The target is the probable endopeptidase p60 from Blautia, possibly a single domain of it.

Target sequence: MTAQGLYDICTPVSQSEAQPGDLIFFTGTYDAGVPVTHIGIYVGNGQMIHCGHPVQYTSINSPYWQSHFYGFGRW

Starting nanobody, numbered sequentially along the chain: QVQLVESGGGLVQPGGSLRLSCAASGIDSEIFIVGWYRQAPGKQRELVARSFDNVVTYYADSVKGRFTISRDNDKSTVYLQMNSLKPEDTAVYYCNILHLEYDTYGISSSWGQGTQVTVSS

Modelled complex:
Amino acid sequence: MTAQGLYDICTPVSQSEAQPGDLIFFTGTYDAGVPVTHIGIYVGNGQMIHCGHPVQYTSINSPYWQSHFYGFGRW
Amino acid sequence: QVQLVESGGGLVQPGGSLRLSCAASGIDSEIFIVGWYRQAPGKQRELVARSFDNVVTYYADSVKGRFTISRDNDKSTVYLQMNSLKPEDTAVYYCNILHLEYDTYGISSSWGQGTQVTVSS
Repeated sequence: MTAQGLYDICTPVSQSEAQPGDLIFFTGTYDAGVPVTHIGIYVGNGQMIHCGHPVQYTSINSPYWQSHFYGFGRW
Repeated sequence: QVQLVESGGGLVQPGGSLRLSCAASGIDSEIFIVGWYRQAPGKQRELVARSFDNVVTYYADSVKGRFTISRDNDKSTVYLQMNSLKPEDTAVYYCNILHLEYDTYGISSSWGQGTQVTVSS
């Protein structure tokens, strides 16, 4: 299942309503021909866990991840 | 290859209890989101309980105070303790796990085959 596929079936969640356990989606992290190219699990406090080579905790507020932000979704 | 096997279903009288288990294998990463769903005849599958990182994030109103989601320390087995069962709890119960897939840069959703719970006098 692709990141775009998971985005398509999640219920959209606004940034203000996002809770730990919601999915966070990103765009343009590579040339994929679809909008959503990367996914993480929001863990609260501006952090996500994701497969960033390796699996790691990362701030969603860094310039890179902010510039690629696409949305939150609830599973 | 991820495999989920539900067990613990059966026939029980109203007011009785059952403990469902979901044994997970083939997962090479952290399991972060665990859910139990149920589907009664003629109805859509509904979310019953969910946890994130061993913290409960959801119970359906119809099961609050009666059902408890949990999992063991090694993260291989997920449980749903169902107390004070009612005829309306009759359904096929499914476990669902969302986990990180290290090699695919993604999150995978895995479902079990389901276990039947029947509450009848």

All structures and outcomes here are computational predictions, and none comes from an assay.

## Round 1: V56Y+Y105G

The nanobody's Val56, in CDR2, has no steady contact with the target, while Tyr105, in CDR3, rests against target Cys51 and His53. With both mutated, predicted binding is about the same, and the starting design remains the current lead. The variant cannot be placed reliably, so it is unclear whether the ring gained offsets the ring lost or neither matters much.

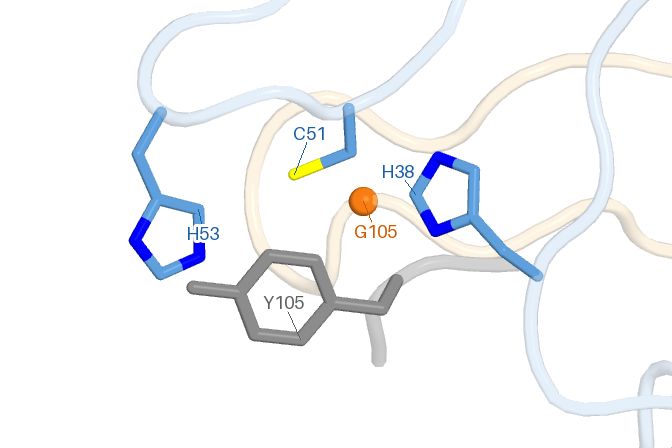
Y105G near target His38, Cys51 and His53, with the old side chain in gray, the new in orange and target residues in blue. These views use one predicted model apiece and draw its polar contacts as dashes; a bond that most other predictions lack is treated as absent in the text.

## Round 2: Y102F+Y105F

Each mutation removes a hydroxyl from a CDR3 tyrosine. Tyr102 lies against target Pro54 and Val55, and Tyr105 against target Cys51 and His53. The variant is predicted to bind about as tightly as the current lead, which stays. Its pose is uncertain, but the result suggests that these hydroxyls add little.

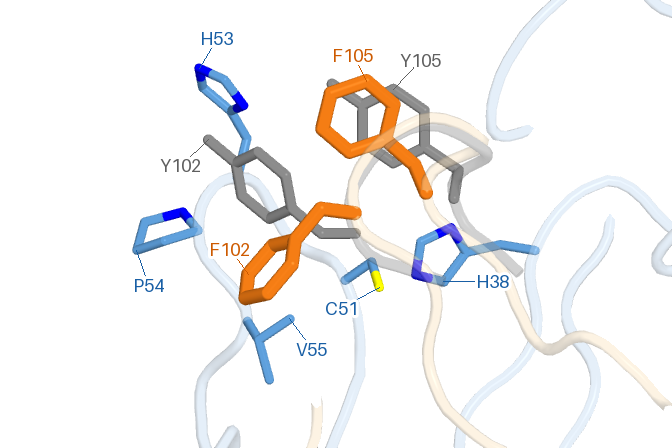
Y102F+Y105F beside target Cys51, His53, Pro54 and Val55.

## Round 3: V56Y+E101D+Y105G+S109V

The pair from round 1 returns with two further CDR3 mutations, at Glu101, which grazes target Cys51, and Ser109, which touches target Trp75. This design is predicted to bind more tightly and becomes the current lead, carrying all four forward.

Tyr56 now meets target Pro20, Val109 touches target Leu6 as well as Trp75, and Asp101 and Gly105 only brush target Cys51. The binder's Arg50 gains a salt bridge to target Asp22 but also nears the like-charged target Arg74, and its Asn96 loses a hydrogen bond to target Trp75.

Since V56Y+Y105G alone changed little, the gain seems to need one or both added mutations. S109V is a plausible contributor, because valine suits a leucine and a tryptophan better than polar serine does, but it is not isolated.

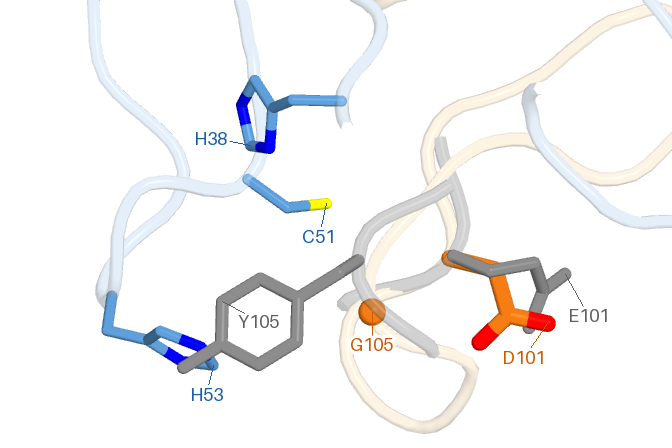
E101D+Y105G near target His38, Cys51 and His53.

## Round 4: L98F+L100I

In CDR3, Leu98 contacts target Leu23, Ile41 and Trp75, and Leu100 contacts target Ile49, His50 and Cys51. The pair of mutations is predicted to bind more weakly and is dropped. No dependable pose emerges. Both side chains stay hydrophobic, so shape is the likely issue: phenylalanine is larger and flatter than leucine, and isoleucine branches closer to the backbone.

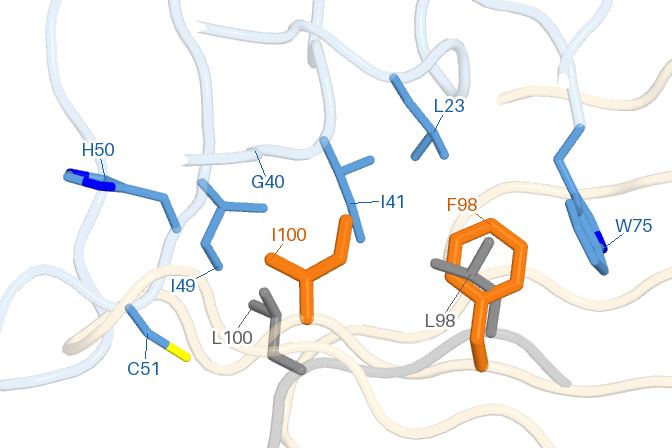
L98F+L100I laid onto the earlier design's pose, among target Leu23, Ile41, Ile49, Cys51 and Trp75.

## Round 5: I31L+Y56R

Ile31, in CDR1, leans on target Ile49, and Tyr56 on target Pro20. Weaker binding is predicted, so the current lead stands. The variant's position is unresolved, leaving no contacts to explain the loss. Either the reshaped side chain at 31 or the new charge at 56 could be responsible.

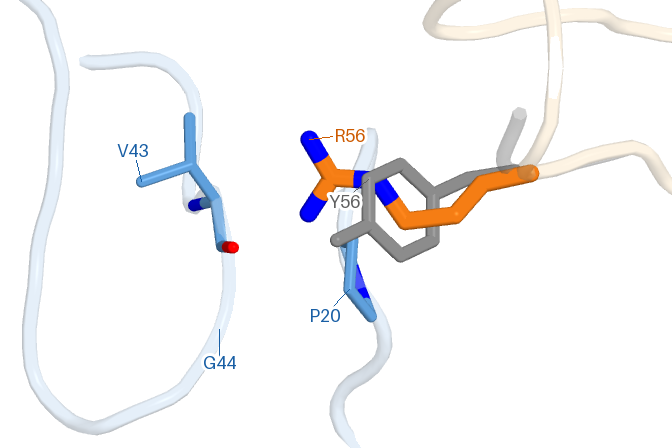
Y56R laid onto the earlier design's pose, near target Pro20, Val43 and Gly44.

## Round 6: I33M+L100T+D101N+I107E

Ile33, in CDR1, touches target Gly21 and Ile41. Leu100 covers target Ile49, His50 and Cys51, and Asp101 skims that cysteine. Ile107, in CDR3, sits against target Leu6, Ile39, Gly40 and Ile41. The variant is predicted to bind more weakly and is set aside.

It has no trustworthy pose, but I107E is a natural suspect, since burying a carboxylate among hydrocarbon side chains strips it of water without supplying a partner. The smaller, more polar Thr100 may also contribute.

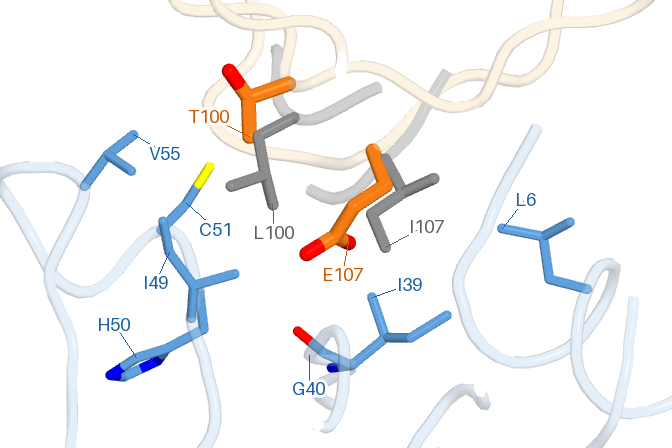
L100T+I107E laid onto the earlier design's pose, near target Leu6, Ile39, Ile49 and Cys51.

## Round 7: L98Y+Y102R

Leu98 nestles among target Leu23, Ile41 and Trp75, while Tyr102 lies along target Pro54 and Val55. Predicted binding weakens, and neither mutation is kept. The new contacts are uncertain. As in round 4, a ring at 98 accompanies a loss, which hints at limited room, although Arg102 could share the blame.

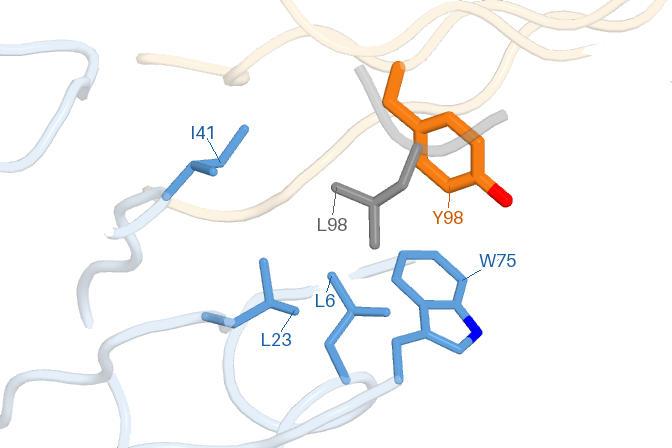
L98Y among target Leu6, Leu23, Ile41 and Trp75.

## Round 8: I33L+L98G

Ile33, next to target Gly21 and Ile41, becomes its isomer, and Leu98 gives up the side chain that reaches target Leu23, Ile41 and Trp75. This variant is predicted to bind more weakly than the current lead, which is retained. Its placement is doubtful, but glycine would be expected to leave a hydrophobic gap and loosen the loop.

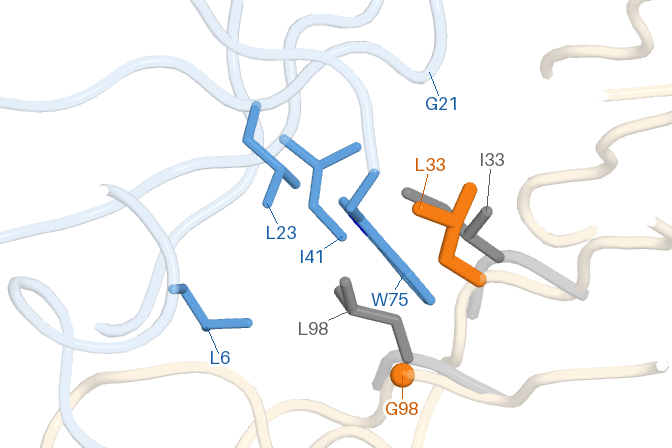
I33L+L98G near target Gly21, Leu23, Ile41 and Trp75.

## Round 9: L98S+I107V

Both mutations shorten side chains on one hydrophobic patch, where Leu98 meets target Leu23, Ile41 and Trp75, and Ile107 meets target Leu6, Ile39, Gly40 and Ile41. The prediction is weaker binding, and the pair is discarded. Without a settled pose the reason is an inference: serine and valine probably cover too little of the patch.

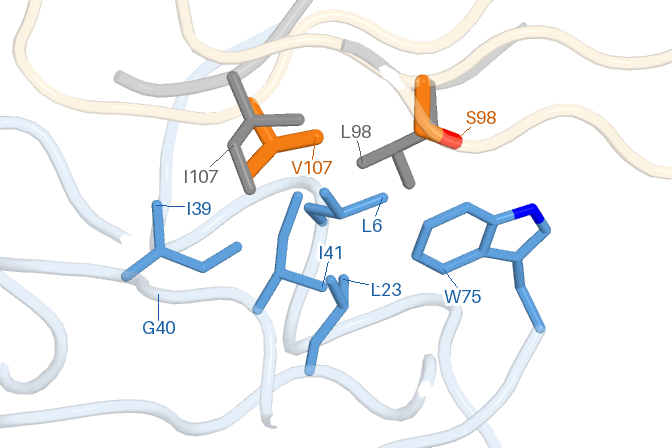
L98S+I107V facing target Leu6, Leu23, Ile39, Ile41 and Trp75.

## Round 10: R50W+Y102T

Arg50, in CDR2, forms a salt bridge with target Asp22, lies near target Arg74 and hydrogen-bonds to the backbone of target Trp75. Tyr102 contacts target Pro54 and Val55. The variant is predicted to bind more weakly, leaving the current lead in place. No clear binding mode appears. Tryptophan cannot form the salt bridge and is unlikely to reproduce the backbone bond, though the effect of Thr102 cannot be separated.

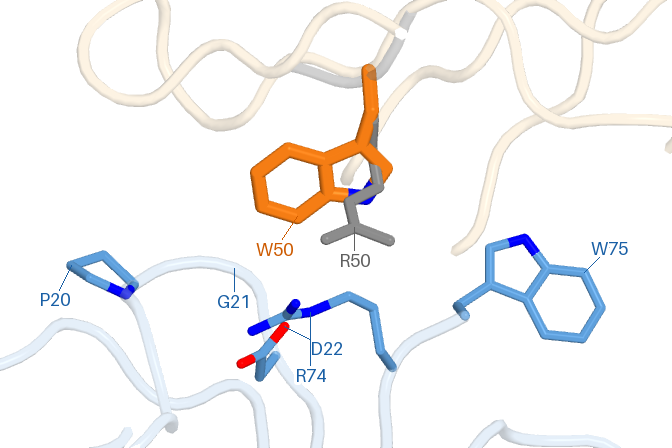
R50W laid onto the earlier design's pose, near target Asp22, Arg74 and Trp75.

## Round 11: F52H+Y56N+N96Y+L100F

In CDR2, Phe52 lies over target Gly21, Ile41 and Val43, and Tyr56 touches target Pro20. In CDR3, Asn96 touches target Trp75, and Leu100 meets target Ile49, His50 and Cys51. Together the mutations are predicted to weaken binding, and none is carried forward. The pose is unreliable. Making CDR2 more polar could cost hydrophobic contact, and the new CDR3 rings could crowd the interface.

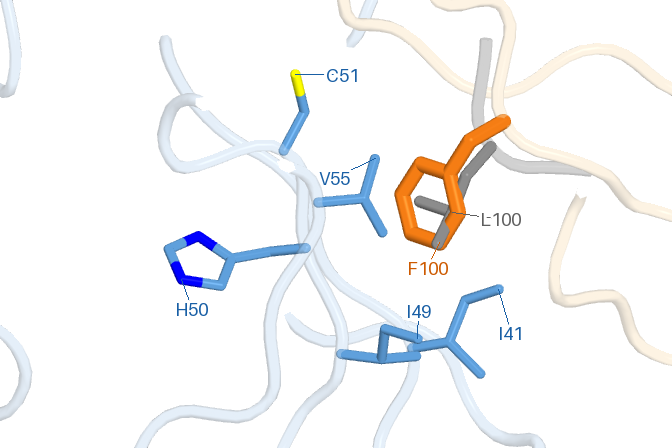
L100F beside target Ile41, Ile49, His50, Cys51 and Val55.

## Round 12: L98H+Y102P+G105A+I107Y

All four sites are in CDR3. Leu98 and Ile107 share the target patch running from Leu6 and Leu23 through Ile39 and Ile41 to Trp75. Tyr102 touches target Pro54 and Val55, and Gly105 grazes target Cys51. This design is predicted to bind far more weakly and is dropped.

Its contacts cannot be established. Two rings with polar groups may fit the aliphatic patch poorly, and proline and alanine both restrict the backbone, which could reshape the loop.

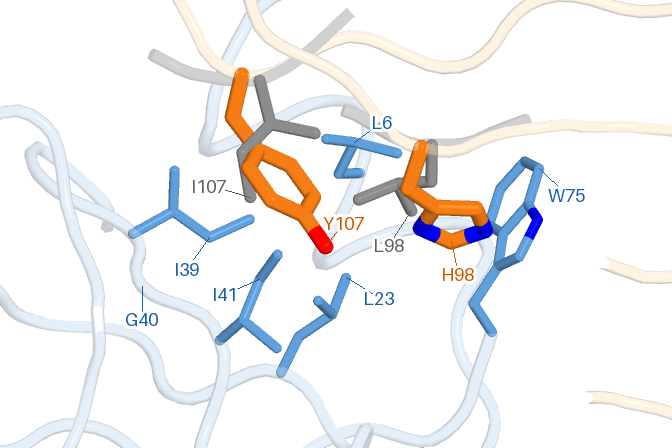
L98H+I107Y laid onto the earlier design's pose, against target Leu6, Leu23, Ile39, Ile41 and Trp75.

## Round 13: T104I+I107L

Thr104, in CDR3, makes no lasting target contact, while Ile107 touches target Leu6, Ile39, Gly40 and Ile41. The variant is predicted to bind far more tightly, and it becomes the current lead with both mutations.

Leu107 keeps target Leu6, Ile39 and Ile41 and reaches Leu23 in place of Gly40, whereas Ile104 only brushes target Met1. Elsewhere, Leu98 gains target Leu6, Tyr56 gains target Gln19, and Phe52 loses target Val43. Arg50 settles against target Trp75, leaving both its salt bridge to target Asp22 and its proximity to target Arg74. That salt bridge therefore appears dispensable.

Leucine has the same size as isoleucine but branches farther out, which may let it fit the patch more closely. The contacts point toward position 107, but neither mutation is tested alone.

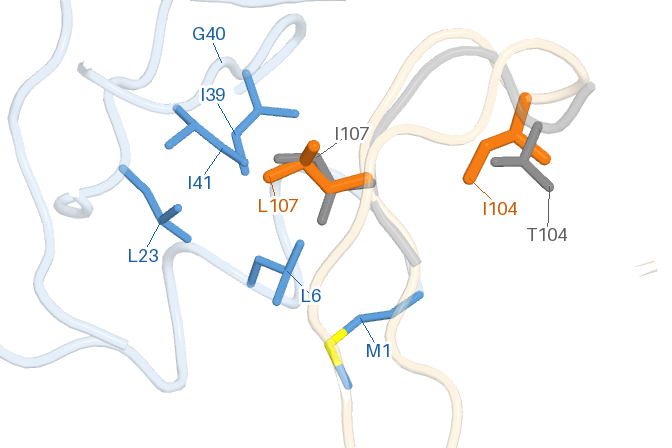
T104I+I107L near target Met1, Leu6, Leu23, Ile39 and Ile41.

## Round 14: V55R+Y102A

The binder's Val55, in CDR2, has no steady target contact. Tyr102 by now hydrogen-bonds to target His53 and lies against target His53, Pro54 and Val55. Tighter binding is predicted, and this variant takes over as the current lead.

Arg55 makes no steady contact either, and Ala102 only grazes target Cys51 and Val55, so the contacts do not explain the gain. The ring at 102 is apparently not required, which makes the partner mutations likelier causes of the losses in rounds 7 and 10.

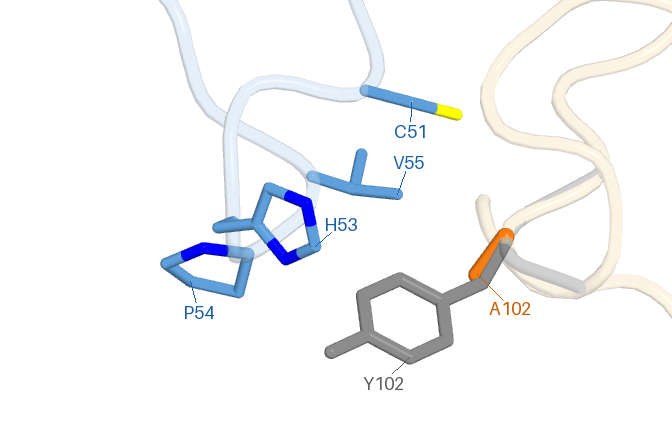
Y102A beside target Cys51, His53, Pro54 and Val55.

## Round 15: I31K+Y56D

Ile31 touches target Ile49, and Tyr56 touches target Gln19 and Pro20. With both made charged, predicted binding is essentially unchanged, and the current lead is kept. Lys31 holds on to target Ile49 and adds Tyr57, plausibly using the hydrocarbon part of its side chain, while Asp56 loses steady contact. Either both positions are tolerant or a gain at one balances a loss at the other.

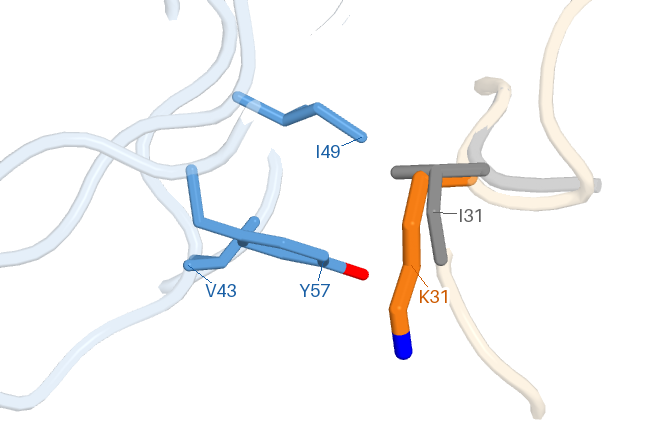
I31K near target Val43, Ile49 and Tyr57.

## Round 16: S29M+F52N

Ser29, in CDR1, lightly touches target Ile49, and Phe52 spans target Pro20, Gly21 and Ile41. The variant is predicted to bind far more weakly and is not kept. Met29 reaches target Val55, but Asn52 retains only target Gly21. The likely cost is the lost ring, since a small amide cannot cover the same nonpolar surface, although S29M may play a part.

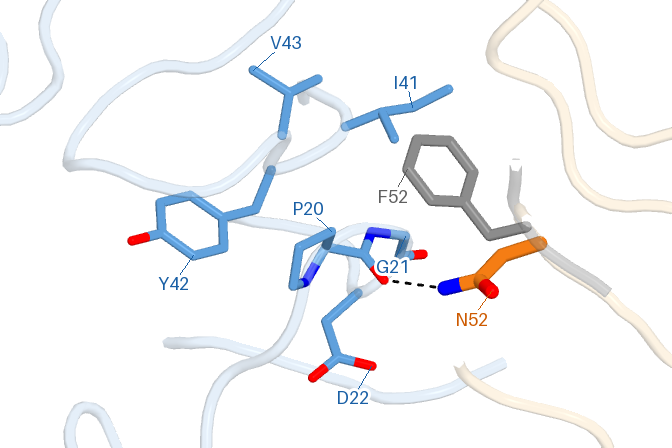
F52N near target Pro20, Gly21, Ile41 and Val43.

## Round 17: R50E+F52L+L100Y+L107F

Arg50 rests on target Trp75 and hydrogen-bonds to its backbone, and Phe52 covers target Pro20, Gly21 and Ile41. Leu100 meets target Ile49, His50 and Cys51, and Leu107 meets target Leu6, Leu23, Ile39 and Ile41. Predicted binding falls sharply, so the current lead holds.

No credible pose is found, and any of the four could be responsible. Glutamate cannot donate a hydrogen bond as arginine does, leucine lacks a flat face, and rings may overfill positions 100 and 107.

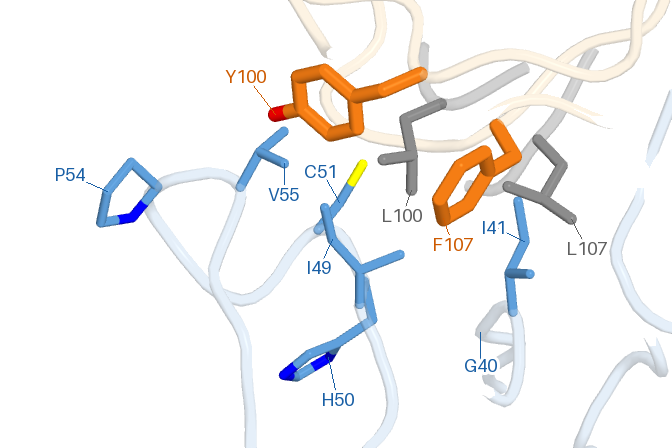
L100Y+L107F laid onto the earlier design's pose, near target Ile41, Ile49, His50 and Cys51.

## Round 18: F52I+Y56M

Two CDR2 rings are replaced: Phe52, on target Pro20, Gly21 and Ile41, and Tyr56, on target Gln19 and Pro20. The design is predicted to bind far more weakly and is dropped. Its pose is uncertain. Because Tyr56 could be lost with little net effect in round 15, F52I is the stronger suspect, suggesting that hydrophobicity alone is not enough at 52.

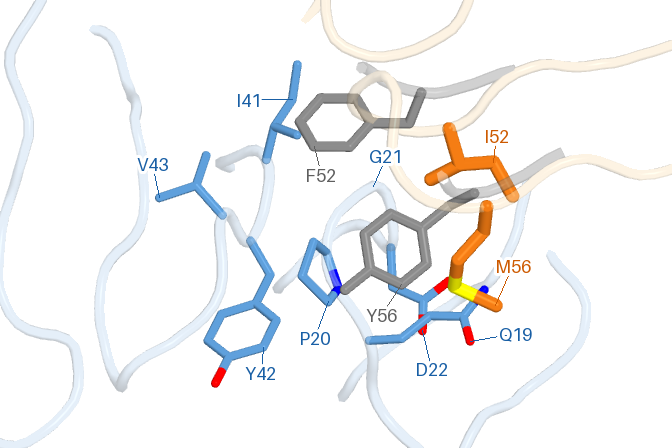
F52I+Y56M laid onto the earlier design's pose, near target Gln19, Pro20, Gly21 and Ile41.

## What the target wants

The best design overall comes from round 14 and carries V55R+V56Y+E101D+Y102A+T104I+Y105G+I107L+S109V. It is predicted to bind far more tightly than the start, with a confidently modelled interface.

Final sequence: QVQLVESGGGLVQPGGSLRLSCAASGIDSEIFIVGWYRQAPGKQRELVARSFDNRYTYYADSVKGRFTISRDNDKSTVYLQMNSLKPEDTAVYYCNILHLDADIGGLSVSWGQGTQVTVSS

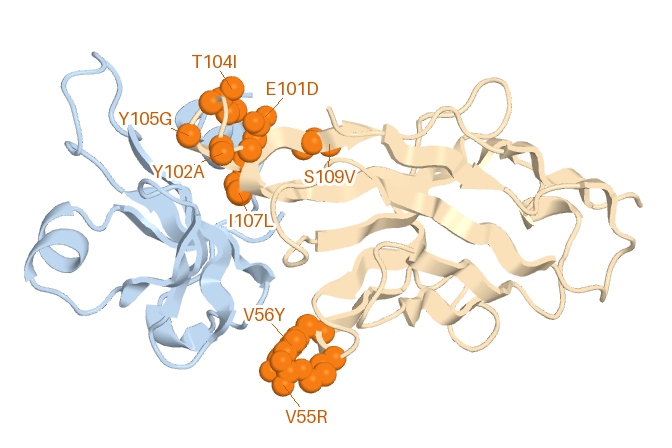
The whole final complex, with the target in pale blue, the binder in pale orange and side chains that differ from the start as orange spheres.

The predictions favor medium-sized aliphatic side chains on the target's hydrophobic surface. Binder Leu98 and Leu107 together cover target Leu6, Leu23, Ile39, Ile41 and Trp75, with Ile33 and Val109 also touching that tryptophan. Binder Leu100 covers target Ile49, His50 and Cys51.

In CDR2, they favor phenylalanine at 52, over target Pro20, Gly21 and Ile41, and arginine at 50, which lies on target Trp75 and hydrogen-bonds to its backbone. Binder positions 31 and 56 add contacts but seem more flexible, and 102 and 105 can do without large side chains.

The predictions disfavor rings or small, polar side chains at 98 and 100, and shorter, charged or aromatic ones at 107. They also disfavor replacing Arg50 with tryptophan or glutamate, or Phe52 with a polar or aliphatic residue. Every mutation was tried alongside others, so these preferences are inferred from recurring patterns.